# Antibody replacements against a Dysgonomonas DUF3347 protein

The target was a DUF3347 domain-containing protein from Dysgonomonas, possibly a single domain of it: MKAVDLRKSVVLVFTILLSSMAAFAQNDKRTEAAKEAATLLTNTMAESLDLTQDQKEAVAKYNTAYTMVLFTTTPLSDDMVKEFDSTLDTNLKGVLNDEQYTIWSEKKNDWLTIIKQKVPKEELPE

Its site was mostly helical, mixing charged side chains with nonpolar surface. The binder was an antibody Fv, which started as: VH: QVQLVQSGAEVKKPGASVKVSCKASGYLSLTDFINWVRQAPGQGLEWMGDILIGDGSTQYDKKFQGRVTMTRDTSISTAYMELSRLRSDDTAVYYCARQSFFGPNSGQSAVWGQGTTVTVSS VL: DIQMTQSPSFLSASVGDRVTITCRASQGKDDQFAWYQQKPEKAPKRLIYAASTLDSGVPSRFSGSGSGTEFTLTISSLQPEDFATYYCQQYFLARYTFGQGTKLEIK

Structure prediction before any mutation:
């Protein structure tokens, strides 16, 4: 007698419900951490790239969206992180001039490594 | 599919304020932006600003800076736009539009509310 | 401030015609451009984003092209349901500017 099939069905339904509830419910701690990380990244970029005020506002918008998705997506896979990084890069290319974008391209791995270290860790089912 | 349903038409006097609501039929993702766009009678579309659902941060067009406030209440999947010190040239249809940062519709709004007519007259 | 000039402002054409609408921006970079269709008393509908990427469900007779400051919407074979006003939109610097619109009338 194996409850695996019933357990699989219950786990699937429960996982779907938890995912829906998590998507509906705000994770205030994760969103606050995402906002703080975006501020750090934005200020680092503003100083290092000599952003104008208009550029800083646009960069802040895209950085905040990036950290929000990075910090609130669970589970987080390497493929997802690559997609999030690529989307941020594409958005920033639309804001930065060519000289600024060149500097961003040289520094982004170091800067994003710092941001990724701030992603809240979460126990994952095994 | 997510639908955006806006509050009903409003008639206001000059100097008043108006607050338009925009309710999602499902949930609003933390990575979604709600954009607000208005259209005066016989005129084109005019972007007013946006709000990130996740943290409530906003960006306003300079034309509206100081008169517009965008907010949201994630518990009821609703965004709001409030425009103060109304003038007759604020008479317009006001739209909300959902923009996803990621996914097939990233970058620009693919889902729009039905519009809210705001009439400002003496 | 970005200035957007959309041309023509009005266009009258027959079913089956090839129609071209052009947008020029005073500033721009890469493919930060979208096209919208609006039918009377309806909300706008996005057709194209990133200059040339068709939205899901948009007929293949619609296409977009261009880069930087000049962008074009083409309808390869006009259909009766294409009667609408068309707007270009630029989102350079995450600041959104719409063109003034092109009203397309079907003869």
């Amino acid at each position: 007698m194996k409850a695996v099939d019933l357990r699989k069905s219950v786990v699937l339904v429960f996982t779907i419900l938890l995912s829906s509830m998590a998507a509906f419910a705000q994770n205030d701690k994760r969103t606050e951490a995402a906002k703080e990380a975006a501020t750090l990244l934005t200020n680092t970029m503003a100083e290092s790239l000599d952003l104008t005020q208009d550029q800083k506002e646009a960069v802040a918008k895209y950085n905040t969206a990036y950290t929000m998705v990075l910090f609130t997506t669970t589970p987080l896979s390497d493929d997802m992180v690559k997609e999030f990084d690529s989307t941020l890069d594409t958005n920033l290319k639309g804001v930065l001039n060519d000289e600024q974008y060149t500097i961003w391209s040289e520094k982004k791995n170091d800067w994003l490594t710092i941001i990724k270290q701030k992603v809240p860790k979460e126990e994952l089912p095994e | 599919q997510v639908q955006l349903v806006q509050s009903g038409a409003e008639v206001k006097k000059p100097g008043a304020s108006v607050k338009v609501s925009c309710k999602a039929s499902g949930y609003l993702s933390l990575t979604d932006f709600i954009n607000w766009v208005r259209q005066a009678p016989g005129q084109g579309l005019e972007w007013m600003g946006d709000i990130l659902i996740g943290d409530g941060s906003t960006q306003y067009d300079k034309k509206f800076q100081g008169r517009v406030t965008m907010t949201r209440d994630t518990s009821i999947s609703t965004a709001y736009m409030e425009l103060s010190r109304l003038r007759s040239d604020d008479t317009a249809v006001y739209y909300c539009a959902r923009q996803s940062f990621f996914g097939p519709n990233s970058g620009q709004s693919a889902v729009w509310g039905q519009g809210t007519t705001v009439t400002v007259s003496s | 401030d970005i200035q957007m000039t959309q041309s023509p402002s009005f266009l009258s054409a027959s079913v089956g015609d090839r129609v071209t609408i052009t947008c020029r921006a005073s500033q721009g970079k890469d493919d930060q451009f979208a096209w919208y269709q609006q039918k009377p008393e309806k909300a706008p509908k996005r057709l194209i984003y990133a200059a040339s990427t068709l939205d899901s469900g948009v007929p293949s007779r619609f296409s977009g092209s261009g880069s930087g400051t000049e962008f074009t919407l083409t309808i390869s074979s006009l259909q009766p349901e294409d009667f609408a006003t068309y707007y270009c939109q630029q989102y350079f610097l995450a600041r959104y500017t719409f063109g003034q619109g092109t009203k397309l009338e079907i003869k």

Every structure and binding outcome here was a prediction from a modeled interface, not a measurement. A script made each design by placing replacements in the best one so far, called the template. Binder residues are labeled heavy or light, and numbering runs sequentially along each chain.

## Heavy D50R and F102R, light Y91R

The predicted interface for this design was far worse than the template's. Heavy D50 had formed a salt bridge with target K61, heavy F102 had rested on target V69, F84 and T87, and light Y91 had grazed target Y62. No reliable pose emerged, but positive charges plausibly suited neither the lysine nor the largely nonpolar patch.

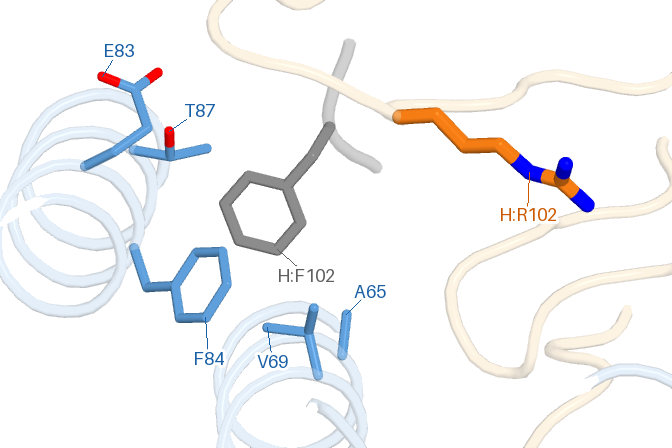
Heavy F102R, overlaid on the template's pose, with the old side chain gray, the new one orange, and target V69, F84 and T87 blue. Each close-up shows one of several predicted models, with close polar atoms joined by dashes; the text counts only contacts that most of the models share.

## Heavy F101V, light R95S and Y96H

The bottom line was much poorer predicted binding. Heavy F101 had lain against target Y62 and A65, whereas valine only brushed target T87 and N91. Light R95S lost salt bridges to target D54 and E57, and light Y96H lost a hydrogen bond to target K61. Any of these could have mattered.

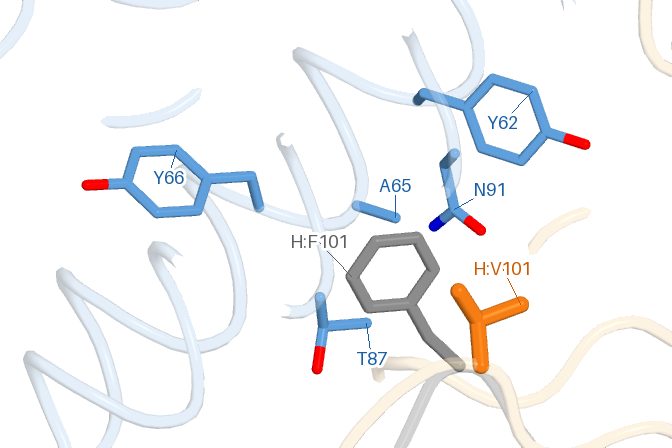
Heavy F101V beside target Y62, A65, T87 and N91.

## Heavy L30Y and F102L, light L93A

This combination was predicted to be a setback. Heavy L30Y traded target M68 for target T31, while heavy F102L kept its partners with a smaller side chain. Light L93A reduced packing on target V95 to a glancing touch, so less nonpolar surface may have been buried.

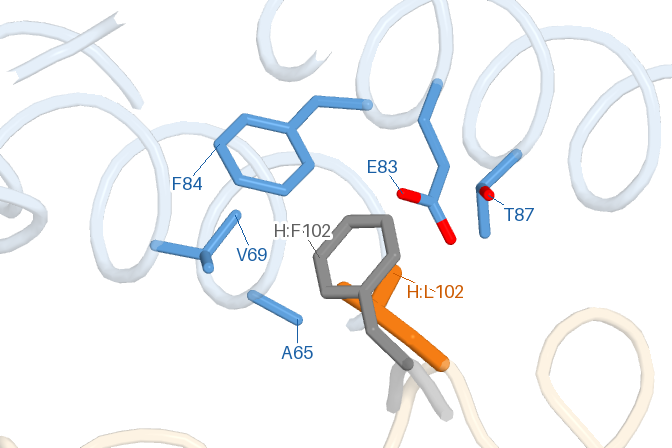
Heavy F102L with target V69, F84 and T87.

## Heavy L30F, light R95S

This variant's modeled binding underperformed the template's. Heavy L30F kept target T72 but exchanged target M68 for N27. Light R95S again gave up both salt bridges, and new light-chain contacts with target Q55 and L96 apparently did not compensate.

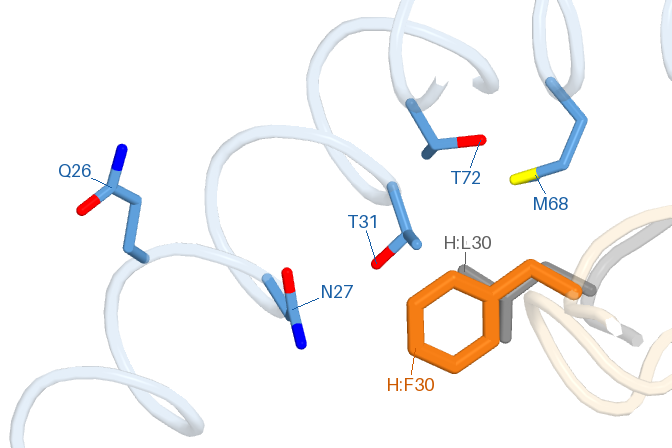
Heavy L30F near target N27, M68 and T72.

## Heavy L52M, light A94Y

This design was predicted to engage the target less strongly than the template. Heavy L52M extended its reach from target T64 to A65 and M68. However, light A94Y lost target Y62, and heavy F101 lost target A65. Tyrosine may have been too bulky for the alanine's niche.

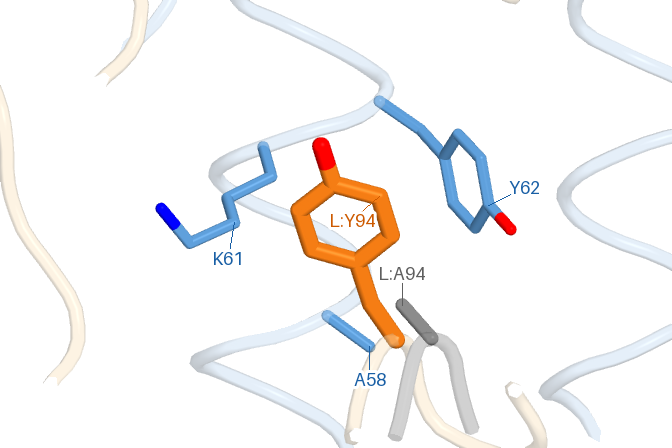
Light A94Y with target A58, K61 and Y62.

## Heavy Y27F, light L93I

Built into the template, these replacements roughly preserved predicted binding, and neither was kept. Heavy position 27 had no lasting target contact with either ring. Light L93I left target V95 and skimmed target D54 and A58, while heavy L52 lost target T64, suggesting some tolerance in those contacts.

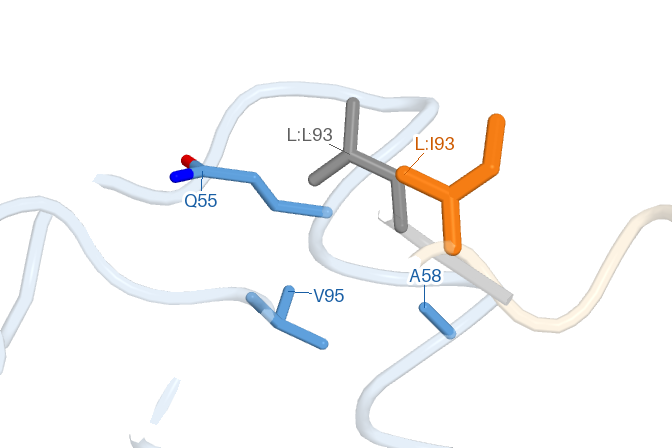
Light L93I near target Q55, A58 and V95.

## Heavy F33D and G54M

The computed interface for this pair was far worse than the template's. Heavy F33 had pressed against target K61 and A65, while heavy G54 had just reached target T31 and M68. Replacing glycine can crowd or strain a loop, but without a trustworthy pose the contacts could not explain the result.

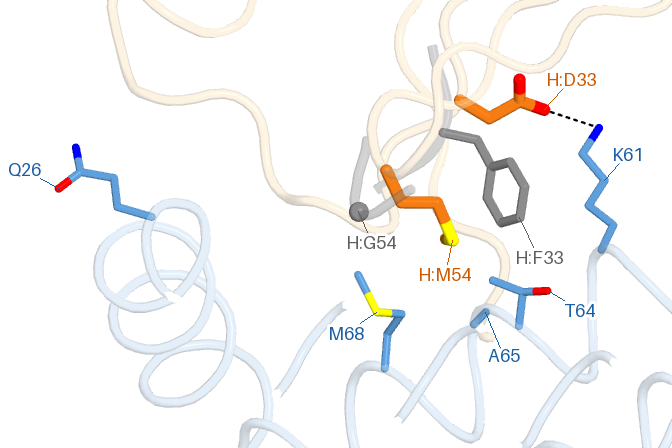
Heavy G54M and F33D with target K61, T64, A65 and M68.

## Heavy F102L, light R95N

The prediction here came down to poorer binding. Heavy F102L retained only target T87, and neighboring heavy F101 lost target Y62. Light R95N made no stable contact, probably because asparagine lacks the length and charge to pair with target D54 and E57.

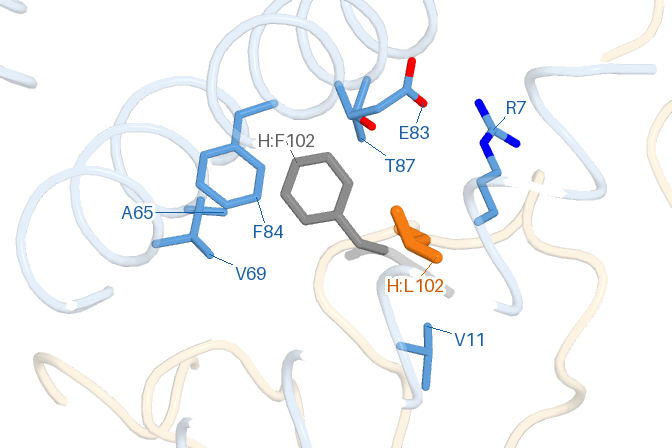
Heavy F102L near target V69, F84 and T87.

## Heavy F33D, light T53N

This pair was a predicted improvement and became the template. Heavy F33D turned packing against target K61 into a salt bridge, while heavy T31 and D55 shifted from target M68 to target A65 and T64, respectively. Light position 53 stayed out of contact, making the bridge the likelier cause, though it was never isolated. In hindsight, heavy G54M was the likelier liability in the earlier pairing.

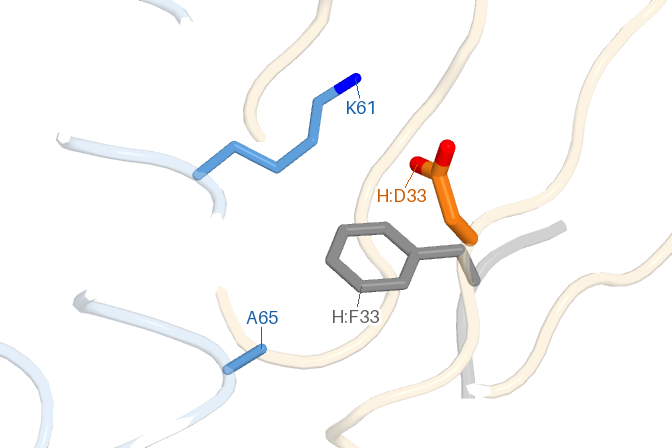
Heavy F33D with target K61 and A65.

## Heavy L52I and F101Q

This variant's predicted binding fell far short of the new template's. Heavy L52 had contacted target K61 and T64, and heavy F101 had covered target K61, Y62 and A65. The new pose was uncertain, but polar glutamine and differently branched isoleucine could each have disturbed that packing.

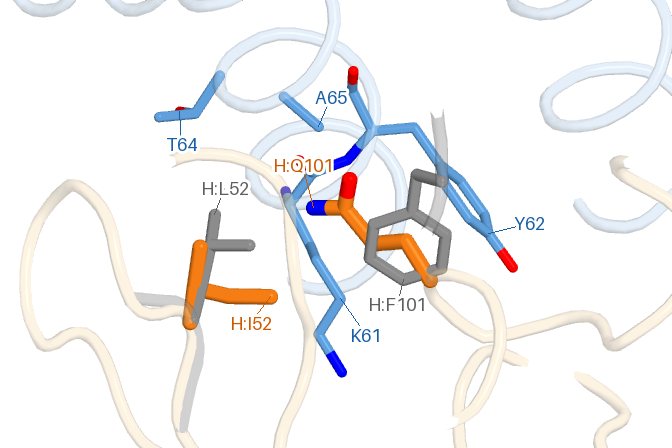
Heavy F101Q and L52I, overlaid on the template's pose, with target K61, Y62, T64 and A65.

## Heavy L30N and L52I, light A94E

This design was expected to engage the target far less strongly than the template. Heavy L30 had leaned on target T31 and M68, and heavy L52 on target K61 and T64. Light A94 had nestled among target A58, K61 and Y62, where glutamate may not have fitted, although no dependable pose was available to check.

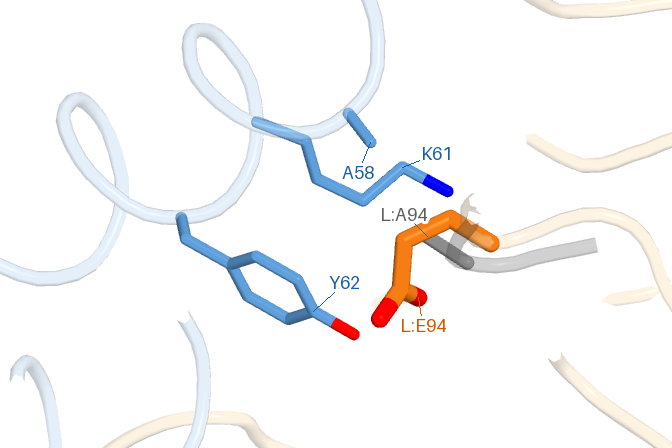
Light A94E, overlaid on the template's pose, with target A58, K61 and Y62.

## Light K29L and L93M

Introduced together, these replacements loosened modeled binding. Light K29L lost contact with target N97 and a hydrogen bond to the target K93 backbone, which leucine's side chain cannot donate. Light L93M added target V95, but light A94 stopped packing against target K61, and light R95 lost its bridge to target E57.

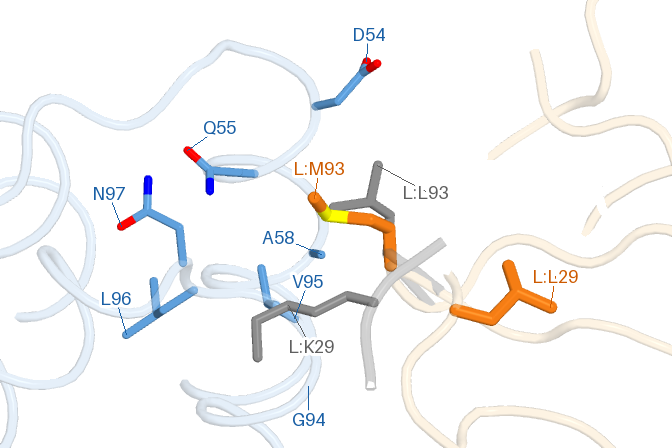
Light L93M and K29L with target Q55, V95 and N97.

## Heavy T31V, light Q32S

The modeled interface for this pair was worse than the template's. Heavy T31V kept target A65 and V69, while light Q32S nearly withdrew from target G94. Elsewhere, the light chain lost a hydrogen bond to target K61 and the bridge to target E57, perhaps outweighing new packing on target L88 and V95.

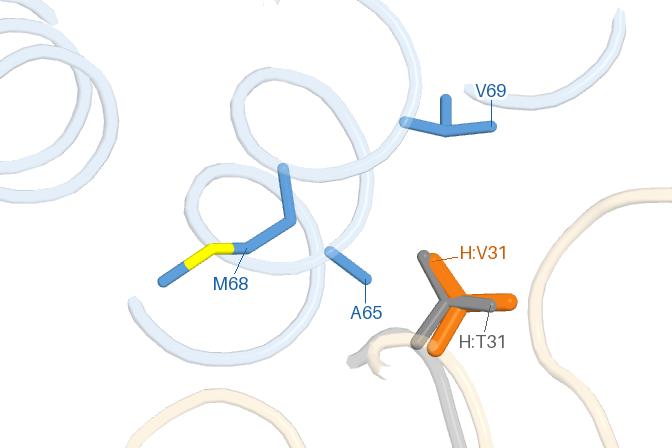
Heavy T31V with target A65, M68 and V69.

## Heavy D50G and F102L, light L93F

The upshot was much poorer predicted binding. Heavy D50 had paired with target K61, heavy F102 had spanned target A65, Y66, V69, F84 and T87, and light L93 had met target Q55. With no convincing pose, the cause remained open, though every design containing heavy F102L had fared worse.

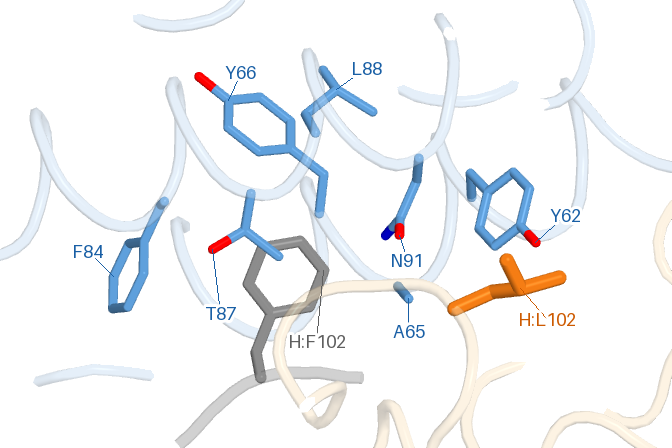
Heavy F102L, overlaid on the template's pose, with target Y66, F84 and T87.

## Heavy T31A, light D30S and Y91N

These replacements were a predicted improvement, and all were carried forward. Heavy T31A kept target A65 but released target V69, light D30S lost a faint touch on target K93, and light Y91N gained one on target Y62. Light L93 regained target V95, while hydrogen bonds to target K61 and K93 disappeared. These contacts did not clearly explain the gain.

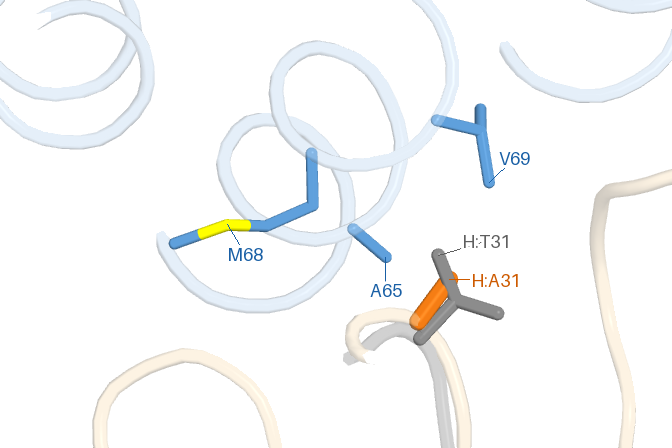
Heavy T31A with target A65, M68 and V69.

## Heavy D50S and F101L

This variant's predicted binding outperformed the template's, and both replacements were kept. Heavy F101 had by then only grazed target T87, whereas leucine settled against target K61, Y62 and A65. Heavy D50S exchanged its salt bridge with target K61 for a hydrogen bond, and heavy Q59 added another. With heavy D33 supplying charge, a neutral polar partner may have sufficed, though neither replacement was tested alone.

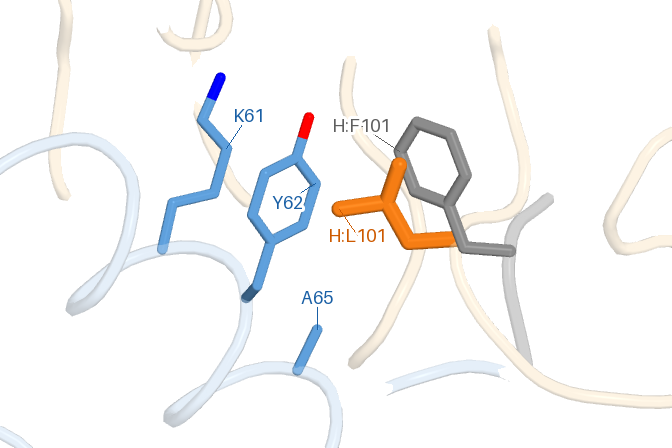
Heavy F101L with target K61, Y62 and A65.

## The resulting antibody

That last design was the best overall, with far better predicted binding than the start. It carried heavy T31A, F33D, D50S and F101L, plus light D30S, T53N and Y91N.

Its sequence was: VH: QVQLVQSGAEVKKPGASVKVSCKASGYLSLADDINWVRQAPGQGLEWMGSILIGDGSTQYDKKFQGRVTMTRDTSISTAYMELSRLRSDDTAVYYCARQSLFGPNSGQSAVWGQGTTVTVSS VL: DIQMTQSPSFLSASVGDRVTITCRASQGKSDQFAWYQQKPEKAPKRLIYAASNLDSGVPSRFSGSGSGTEFTLTISSLQPEDFATYYCQQNFLARYTFGQGTKLEIK

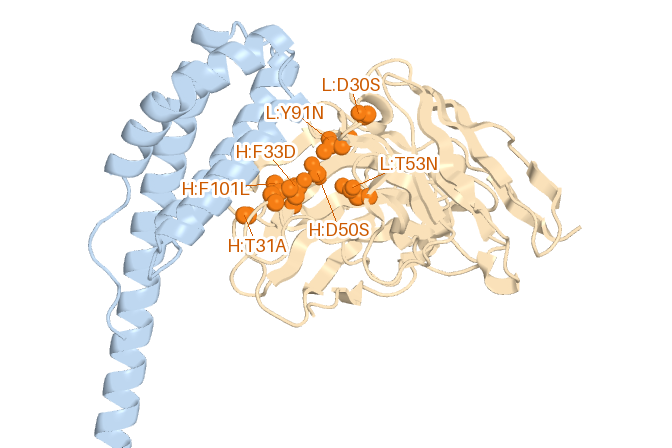
The final complex, with the target pale blue, the binder pale orange, and side chains differing from the start as orange spheres.

## What this target wants from a binder

Because replacements always came in groups, preferences at single positions remain inferences. The predictions favored surrounding target K61 with an acid at heavy 33 and hydrogen-bonding partners at heavy 50 and 59. They also favored substantial nonpolar side chains in the third heavy-chain loop: leucine at heavy 101 against target Y62 and A65, and phenylalanine at heavy 102 across the patch around target V69 and F84. Leucines were preferred at heavy 30 and 52, beside target M68 and T64.

On the light chain, the predictions favored a small residue at 94 between target A58, K61 and Y62, arginine at 95 facing target D54 and E57, and lysine at 29 reaching the backbone near target K93.

They disfavored designs that shrank or charged heavy F102, put valine or glutamine at heavy 101, placed arginine or glycine at heavy 50, enlarged heavy G54 or light A94, or removed the positive charge of light K29 or R95.